A phenylalanine on a short helix, just past an aspartate and a serine, marked this site on the target, a STAS domain-containing protein from Streptomyces. The binder was an antibody Fv. Every structure and outcome here came from computation, with no laboratory measurement behind it.

Target sequence: MAEERMTDREQVGNLGKLTVVAAATDGIRVLSPAGEIDYTNAETLRQALDVTGITRPRIVVDLRQVTFMDSTGVNILIAAYQAVTAAEGWIRLAAPTQAVLRVLQLVGIDSFIACRPTLREALTP

Starting antibody: VH: QVQLQESGAGLVKPSETLSLTCGVAGGSISSHYLSWIRQPPGKGLEWIGEIKVGGSIRYNPSLKSRVTISVDTSKSQFSLKLSSVTAADTAVYYCARSTDDDEHPQLIAYWGQGTLVTVSS VL: DIQMTQSPSILSASVGDRVTITCRASQSELSIYAWYQQKPGKAPTLVIYDSTKLASGVPSRFSGTESGTEFTLTISSLQPDDFATYYCQQRSLLTLTFGQGTKLEIK

This is the structural model for those sequences.
């Protein structure tokens, strides 16, 4: 159901082992990074998460295709949380792989950002 | 309604281990942070630590060497052990659980009534 | 370690007064702030989360602000039910710290 309502899929980043695809549904921006997130390519994710000038941004980051994330990727998610919260919006994470979920939990980011097991759950109010 | 209840011995001898259990009713523990907080008589609140099932365990750095927090999901319970206690560990001990609000996953919203533990010979 | 300094320790006020309680962090860093109310013999209850947002069921006379490392709780017109002890709370990525508390007493 949620995927049937996404109409515009656009590749908004492609650097090294990382591809980022953007789509929208019900006023929610859905970012789907795929591959590995590290310092060599993390700027591509940061730019896709930029909410400058957006009122009450609503973002879901679908992590199901992310196989690796280092501290650079984590710091970008923290910065995105801060920017979205300051703009009175929200950001959620969906479907992290077990490897990525362990990194998020170890750093404590899951205490700040909702992590849901599926994209559908992340899109549900 | 989510309800939390502390249980355990109210009197512990110096140098022994303080042991408490928190039972959780009317709600899940599997997707939430579960916390222990204490309050010495007439004093302020002190966070002891927290645990999430299948996730992280975090402790107050000042207590970390003496604290163990654990979960038993089959009994809907979580526990606190504090070793090598002294009179300074006399306090009301609270257990707590995070909110159901997915947008604030670690916000503490549900507290037990507290149980006094006295450390005395 | 991040330390929270809460002031005043004791605040005497009358019904109808506007009161403000201040909490200051020792360093600026990524954190989430909350305020709790505790009545004698009871567990704390959440008043403000994310520095400025009212918890469910909390009267609109309660408000919170954040500026740099300074965080405030304000009660715009004090009611009899508001006399209690208030704690600020800071959540960092790996730790949680409470302020020392402010006892709000009837003058």

Antibody residues carry H: or L: for the heavy or light chain and are numbered sequentially along each; target residues have no prefix. At the start, the light chain surrounded Phe112 and reached Val107, while the heavy chain met Gln105, Asp110 and Ser111 and set acidic side chains against Arg92 and Arg116. Each step was made on the baseline, the best design up to that point.

Step 1 was H:S31Y/H:G54S. H:Ser31 in CDR-H1 had no consistent contact, and H:Gly54 in CDR-H2 only grazed Gln105. Under these mutations, predicted affinity moved upward, and the variant became the baseline. H:Tyr31 lay against Arg116 and Pro117 and hydrogen-bonded to Glu121, while H:Ser54 made a backbone hydrogen bond with Gln105. H:Ser56 also gained a bond to Asp110, though H:Glu103 lost its salt bridge to Arg92. The broader footprint probably helped, but neither mutation was tested alone.

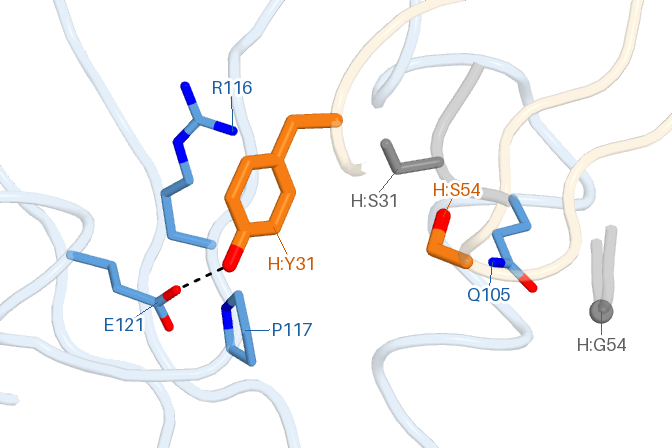
H:S31Y/H:G54S near Gln105, Arg116, Pro117 and Glu121, with old side chains gray, new ones orange and target residues blue. The close-ups each come from a single predicted structure, whose polar contacts are dashed; the text goes by what most predictions agree on, which may be fewer bonds.

Step 2 made one change, L:S31F, at a CDR-L1 serine that brushed Phe112. The predicted outcome for binding was a steep decline, and the serine stayed. The variant could not be placed reliably on the target; there may have been too little room for another ring beside Phe112.

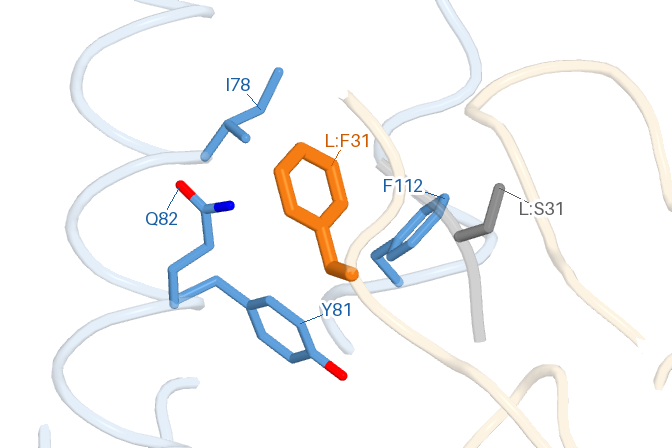
L:S31F with Ile78, Tyr81, Gln82 and Phe112.

Step 3 combined H:Y33F/H:P105L/L:S31G. H:Tyr33 in CDR-H1 had both packed against and hydrogen-bonded to Asp110 and Ser111, H:Pro105 in CDR-H3 rested on Phe112, and L:Ser31 skimmed that ring. The modelled interaction gained strength over the baseline, and all three mutations were carried forward. H:Phe33 kept the packing without the hydrogen bonds, H:Leu105 met Ala114, and L:Gly31 remained peripheral. H:Lys52 gained a salt bridge to Asp110, perhaps because removing the tyrosine hydroxyl opened access to the carboxylate.

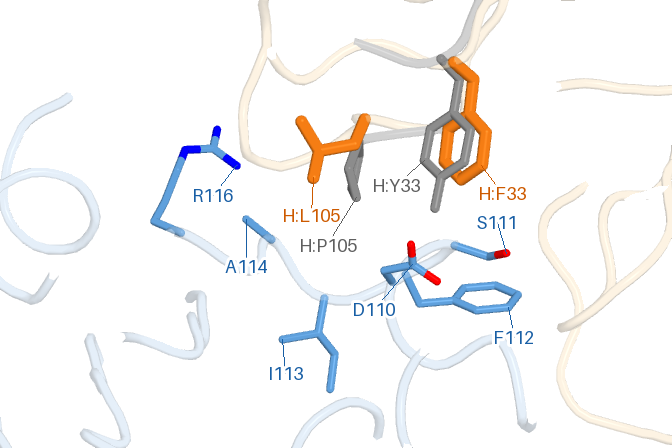
H:Y33F/H:P105L beside Asp110, Ser111, Phe112 and Ala114.

Step 4, H:L105P, exchanged the leucine on Ala114 for the earlier proline. Benchmarked against the baseline, this variant ranked higher for predicted binding and replaced it. Proline returned to Phe112, H:Gln106 regained its contact with Ser111, and L:Arg91 traded packing against Phe112 for a hydrogen bond to Ser111. Proline's rigid ring may have held the loop in a better shape. Step 3 had apparently succeeded despite the leucine.

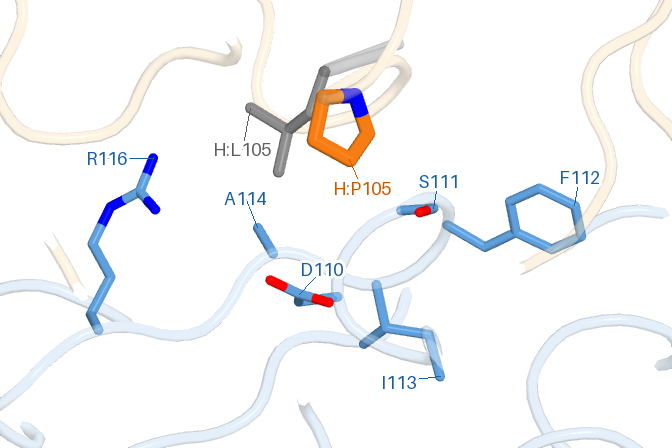
H:L105P beside Ser111, Phe112 and Ala114.

Step 5 was H:R58K/L:L30I/L:L94Q. H:Arg58 in CDR-H2 had formed a salt bridge with Asp110 and hydrogen bonds with Ser111 and the Gln105 backbone. L:Leu30 in CDR-L1 touched Gln82 and Phe112, and L:Leu94 in CDR-L3 covered Val107. Predicted affinity moved sharply downward, and the baseline stood. No trustworthy pose emerged, so the cause was unresolved, although lysine offers fewer hydrogen bonds than arginine and glutamine is a polar partner for a valine.

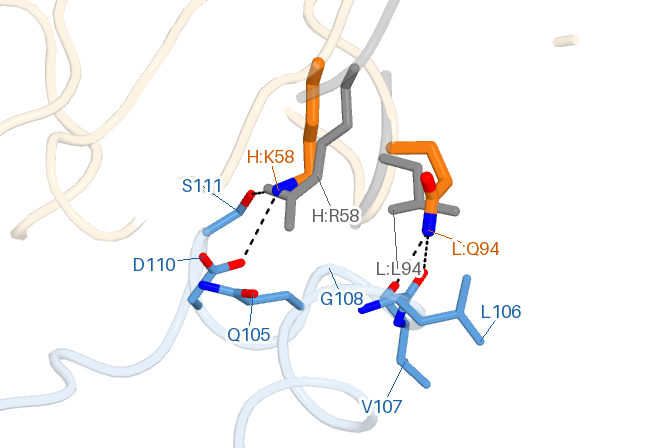
H:R58K/L:L94Q near Gln105, Val107, Asp110 and Ser111.

Step 6, H:F33L/H:S54A, changed the ring lying on Asp110 and Ser111 and the serine bonded to Gln105. The result was a large decline in computed binding, and neither mutation was kept. The complex was too uncertain to read contacts from. Leucine may have been a poor substitute for a flat ring, but the alanine could also have contributed.

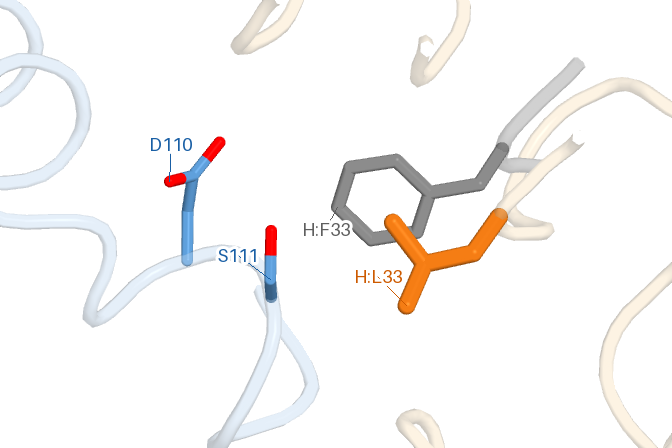
H:F33L beside Asp110 and Ser111.

Step 7, L:G31S, restored serine where glycine had only slight contact with Phe112. The predicted interaction gained strength, making this the new baseline. Serine's contact was just as slight, so the contacts did not explain the gain. With two of step 3's mutations now profitably reversed, H:Y33F remained as the likely source of that earlier improvement.

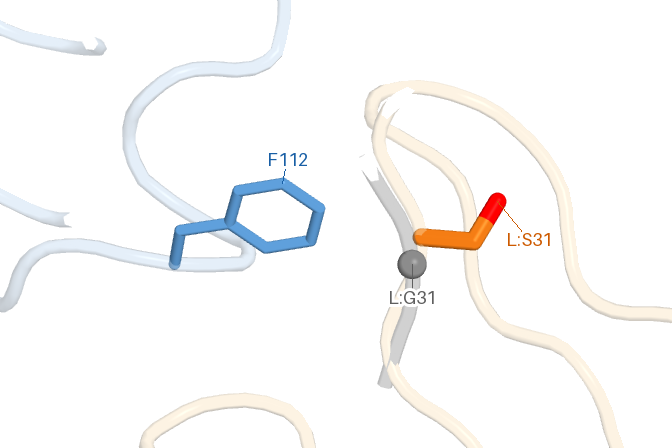
L:G31S next to Phe112.

Step 8 was H:F33Y/L:I32V/L:L94Q. H:Phe33 had sat on Asp110 and Ser111, L:Ile32 in CDR-L1 on Phe112, and L:Leu94 on Val107. Against the baseline, the variant ranked far lower for predicted binding and was dropped. Tyrosine recovered its hydrogen bonds, valine still reached Phe112, and glutamine bonded to the backbone of Leu106 and Val107. However, H:Lys52 lost its salt bridge and H:Arg58 its bond to Ser111. Burying polar groups means stripping away water, and the new bonds may not have repaid that cost.

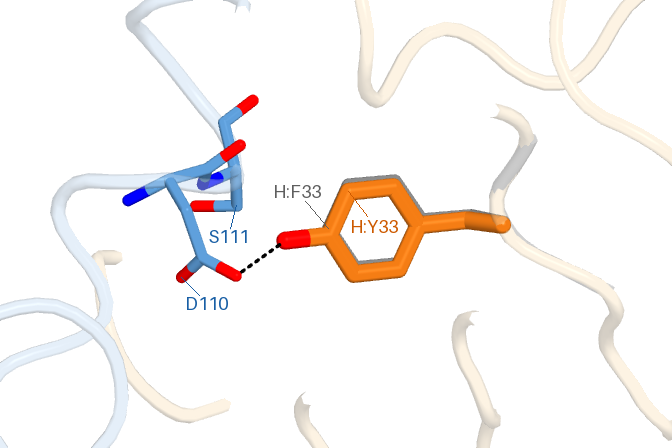
H:F33Y beside Asp110 and Ser111.

Step 9, H:R58K/H:E103D/H:Q106T, altered the arginine spanning Gln105, Asp110 and Ser111, along with the CDR-H3 residues touching Trp90 and Ser111, respectively. Expected affinity moved downward, leaving the baseline in place. H:Asp103 added a salt bridge to Arg92, and H:Thr106 a hydrogen bond to the Ser111 backbone. H:Lys58 held Asp110 and Ser111 but released Gln105, while H:Lys52 lost its bridge to Asp110. A thinner network around that aspartate plausibly outweighed the additions.

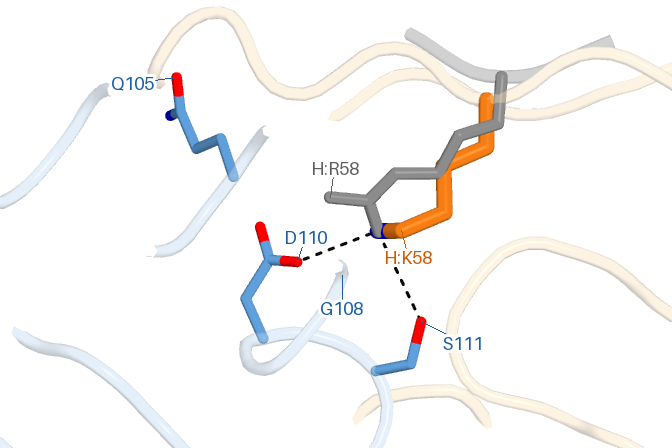
H:R58K with Gln105, Gly108, Asp110 and Ser111.

Step 10 introduced L:L30F/L:R91Y, replacing the leucine against Gln82 and Phe112 and the CDR-L3 arginine bonded to Ser111. The outcome for predicted binding was a severe decline, and the pair was discarded. H:Gln106 gained a backbone bond with Ser111, L:Phe30 additionally reached Tyr81, and L:Tyr91 both bonded to and leaned on Ser111. These contacts did not account for the loss, though crowding or the missing charge might have.

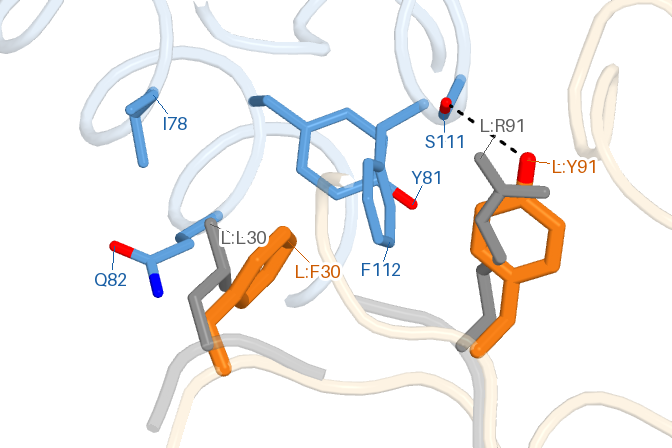
L:L30F/L:R91Y near Tyr81, Gln82, Ser111 and Phe112.

Step 11, H:P105D, replaced the proline resting on Phe112. The modelled interaction lost much of its strength against the baseline, so proline stayed. Aspartate formed a salt bridge with Arg116 but left Phe112. H:Asp102 also stopped packing against Arg92 and Ala114, and H:Arg58 lost its bond to Gln105. As with leucine here, giving up proline seemed to cost both the ring contact and the fit of nearby residues.

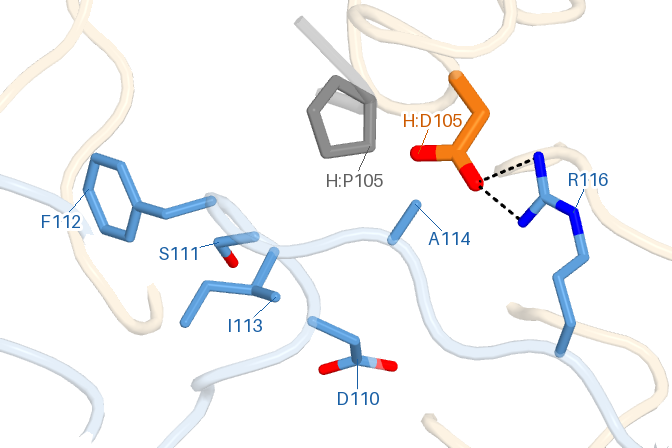
H:P105D near Phe112, Ala114 and Arg116.

Step 12 was L:S92G, at a CDR-L3 serine on the fringe of Ser111 and Phe112. The variant ranked about level with the baseline for predicted binding and was not adopted. Glycine was equally marginal, suggesting that the serine hydroxyl contributed little.

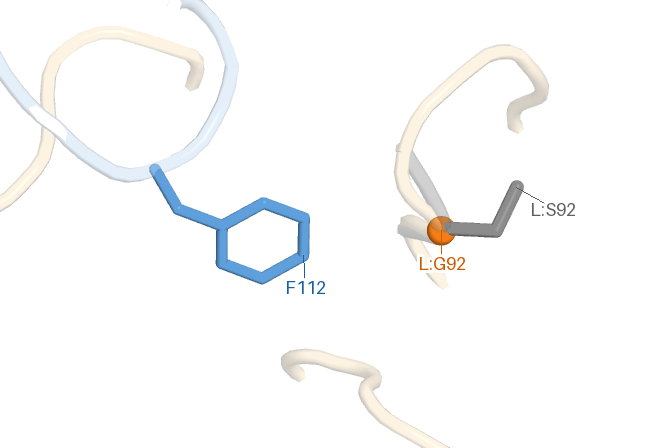
L:S92G next to Phe112.

Step 13, H:D102R/L:S92I, changed that same serine and the CDR-H3 aspartate that touched Ala114 and formed salt bridges with Arg92 and Arg116. Computed affinity fell steeply, and the baseline was retained. No dependable pose was found. Repulsion from the target's arginines was a plausible cause, though the bulkier isoleucine could not be excluded.

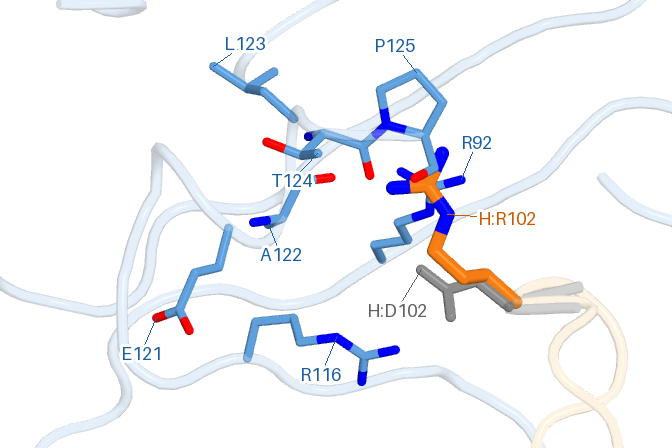
H:D102R, laid onto the earlier design's pose, near Arg92, Arg116 and Glu121.

Step 14 made the change H:F33L/H:P105V, at the ring on Asp110 and Ser111 and the proline on Phe112. The predicted outcome was a large decline in binding, and both mutations were set aside. Valine still met Phe112, but leucine scarcely reached Ser111, and H:Gln106 and L:Arg91 lost their contacts with it too. Despite some gains elsewhere, the fit around Ser111 appeared to loosen. Both variants carrying H:Leu33 fared badly, although neither isolated it.

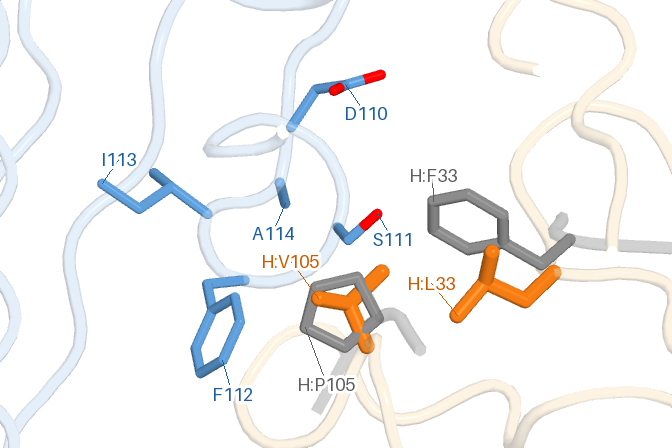
H:F33L/H:P105V beside Asp110, Ser111 and Phe112.

Step 15, H:Q106T/L:S92G, replaced the glutamine against Ser111 and the serine at the edge of Ser111 and Phe112. The modelled interaction kept roughly the strength of the baseline, which stayed unchanged. Threonine preserved the packing and added a hydrogen bond to the Ser111 backbone, while glycine made little contact. Since L:S92G alone had been about neutral, H:Q106T probably was too, pointing to H:R58K or H:E103D for the decline in step 9.

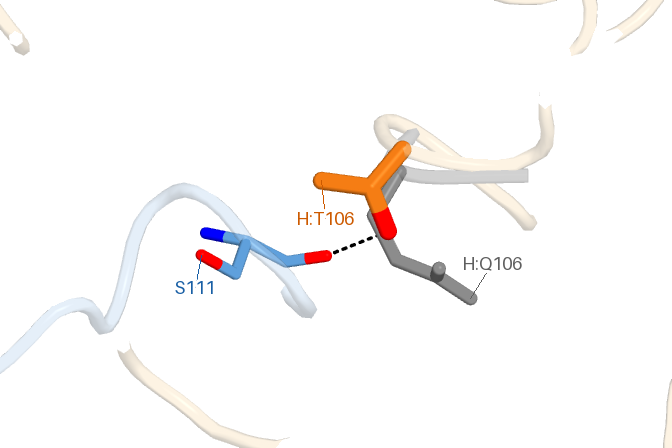
H:Q106T next to Ser111.

The best design overall was the baseline from step 7. It differed from the start by H:S31Y/H:Y33F/H:G54S, ranked far higher for predicted binding, and had a confidently modelled interface.

Final antibody: VH: QVQLQESGAGLVKPSETLSLTCGVAGGSISYHFLSWIRQPPGKGLEWIGEIKVSGSIRYNPSLKSRVTISVDTSKSQFSLKLSSVTAADTAVYYCARSTDDDEHPQLIAYWGQGTLVTVSS VL: DIQMTQSPSILSASVGDRVTITCRASQSELSIYAWYQQKPGKAPTLVIYDSTKLASGVPSRFSGTESGTEFTLTISSLQPDDFATYYCQQRSLLTLTFGQGTKLEIK

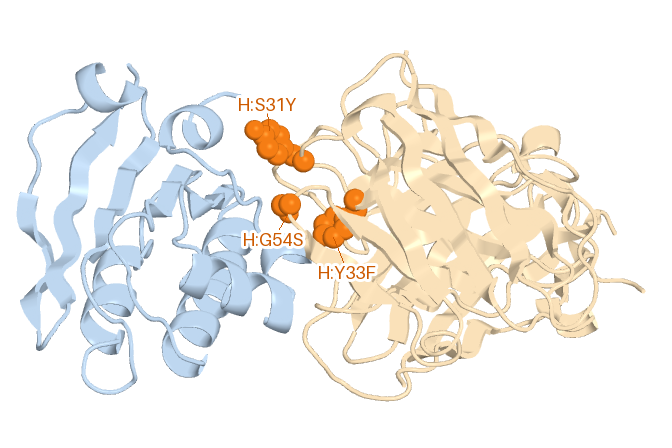
The whole final complex, with the target pale blue, the antibody pale orange and the side chains that differ from the start as orange spheres.

For this target, the predictions favored a polar network around Asp110 and Ser111 next to a close nonpolar fit around Phe112. The network used H:Lys52, H:Ser56, H:Arg58 and L:Arg91, alongside a ring without a hydroxyl at H:Phe33. The nonpolar fit came from H:Pro105, L:Leu30, L:Ile32 and L:Leu93, with L:Leu94 on Val107. Farther out, the favored design set acidic H:Asp102 against Arg92 and Arg116, extended H:Tyr31 to Pro117 and Glu121, and placed H:Ser54 by Gln105. Serine was preferred at L:31, whereas glycine at L:92 and threonine at H:106 were tolerated.

The predictions most directly disfavored replacing H:Pro105 or putting a bulky ring at L:31. Combined mutations also argued, less firmly, against leucine at H:33, lysine at H:58, positive charge at H:102, glutamine at L:94, and aromatic residues at L:30 and L:91. Extra hydrogen bonds or salt bridges were not enough to improve predicted binding when they came at the expense of the fit around Asp110, Ser111 and Phe112.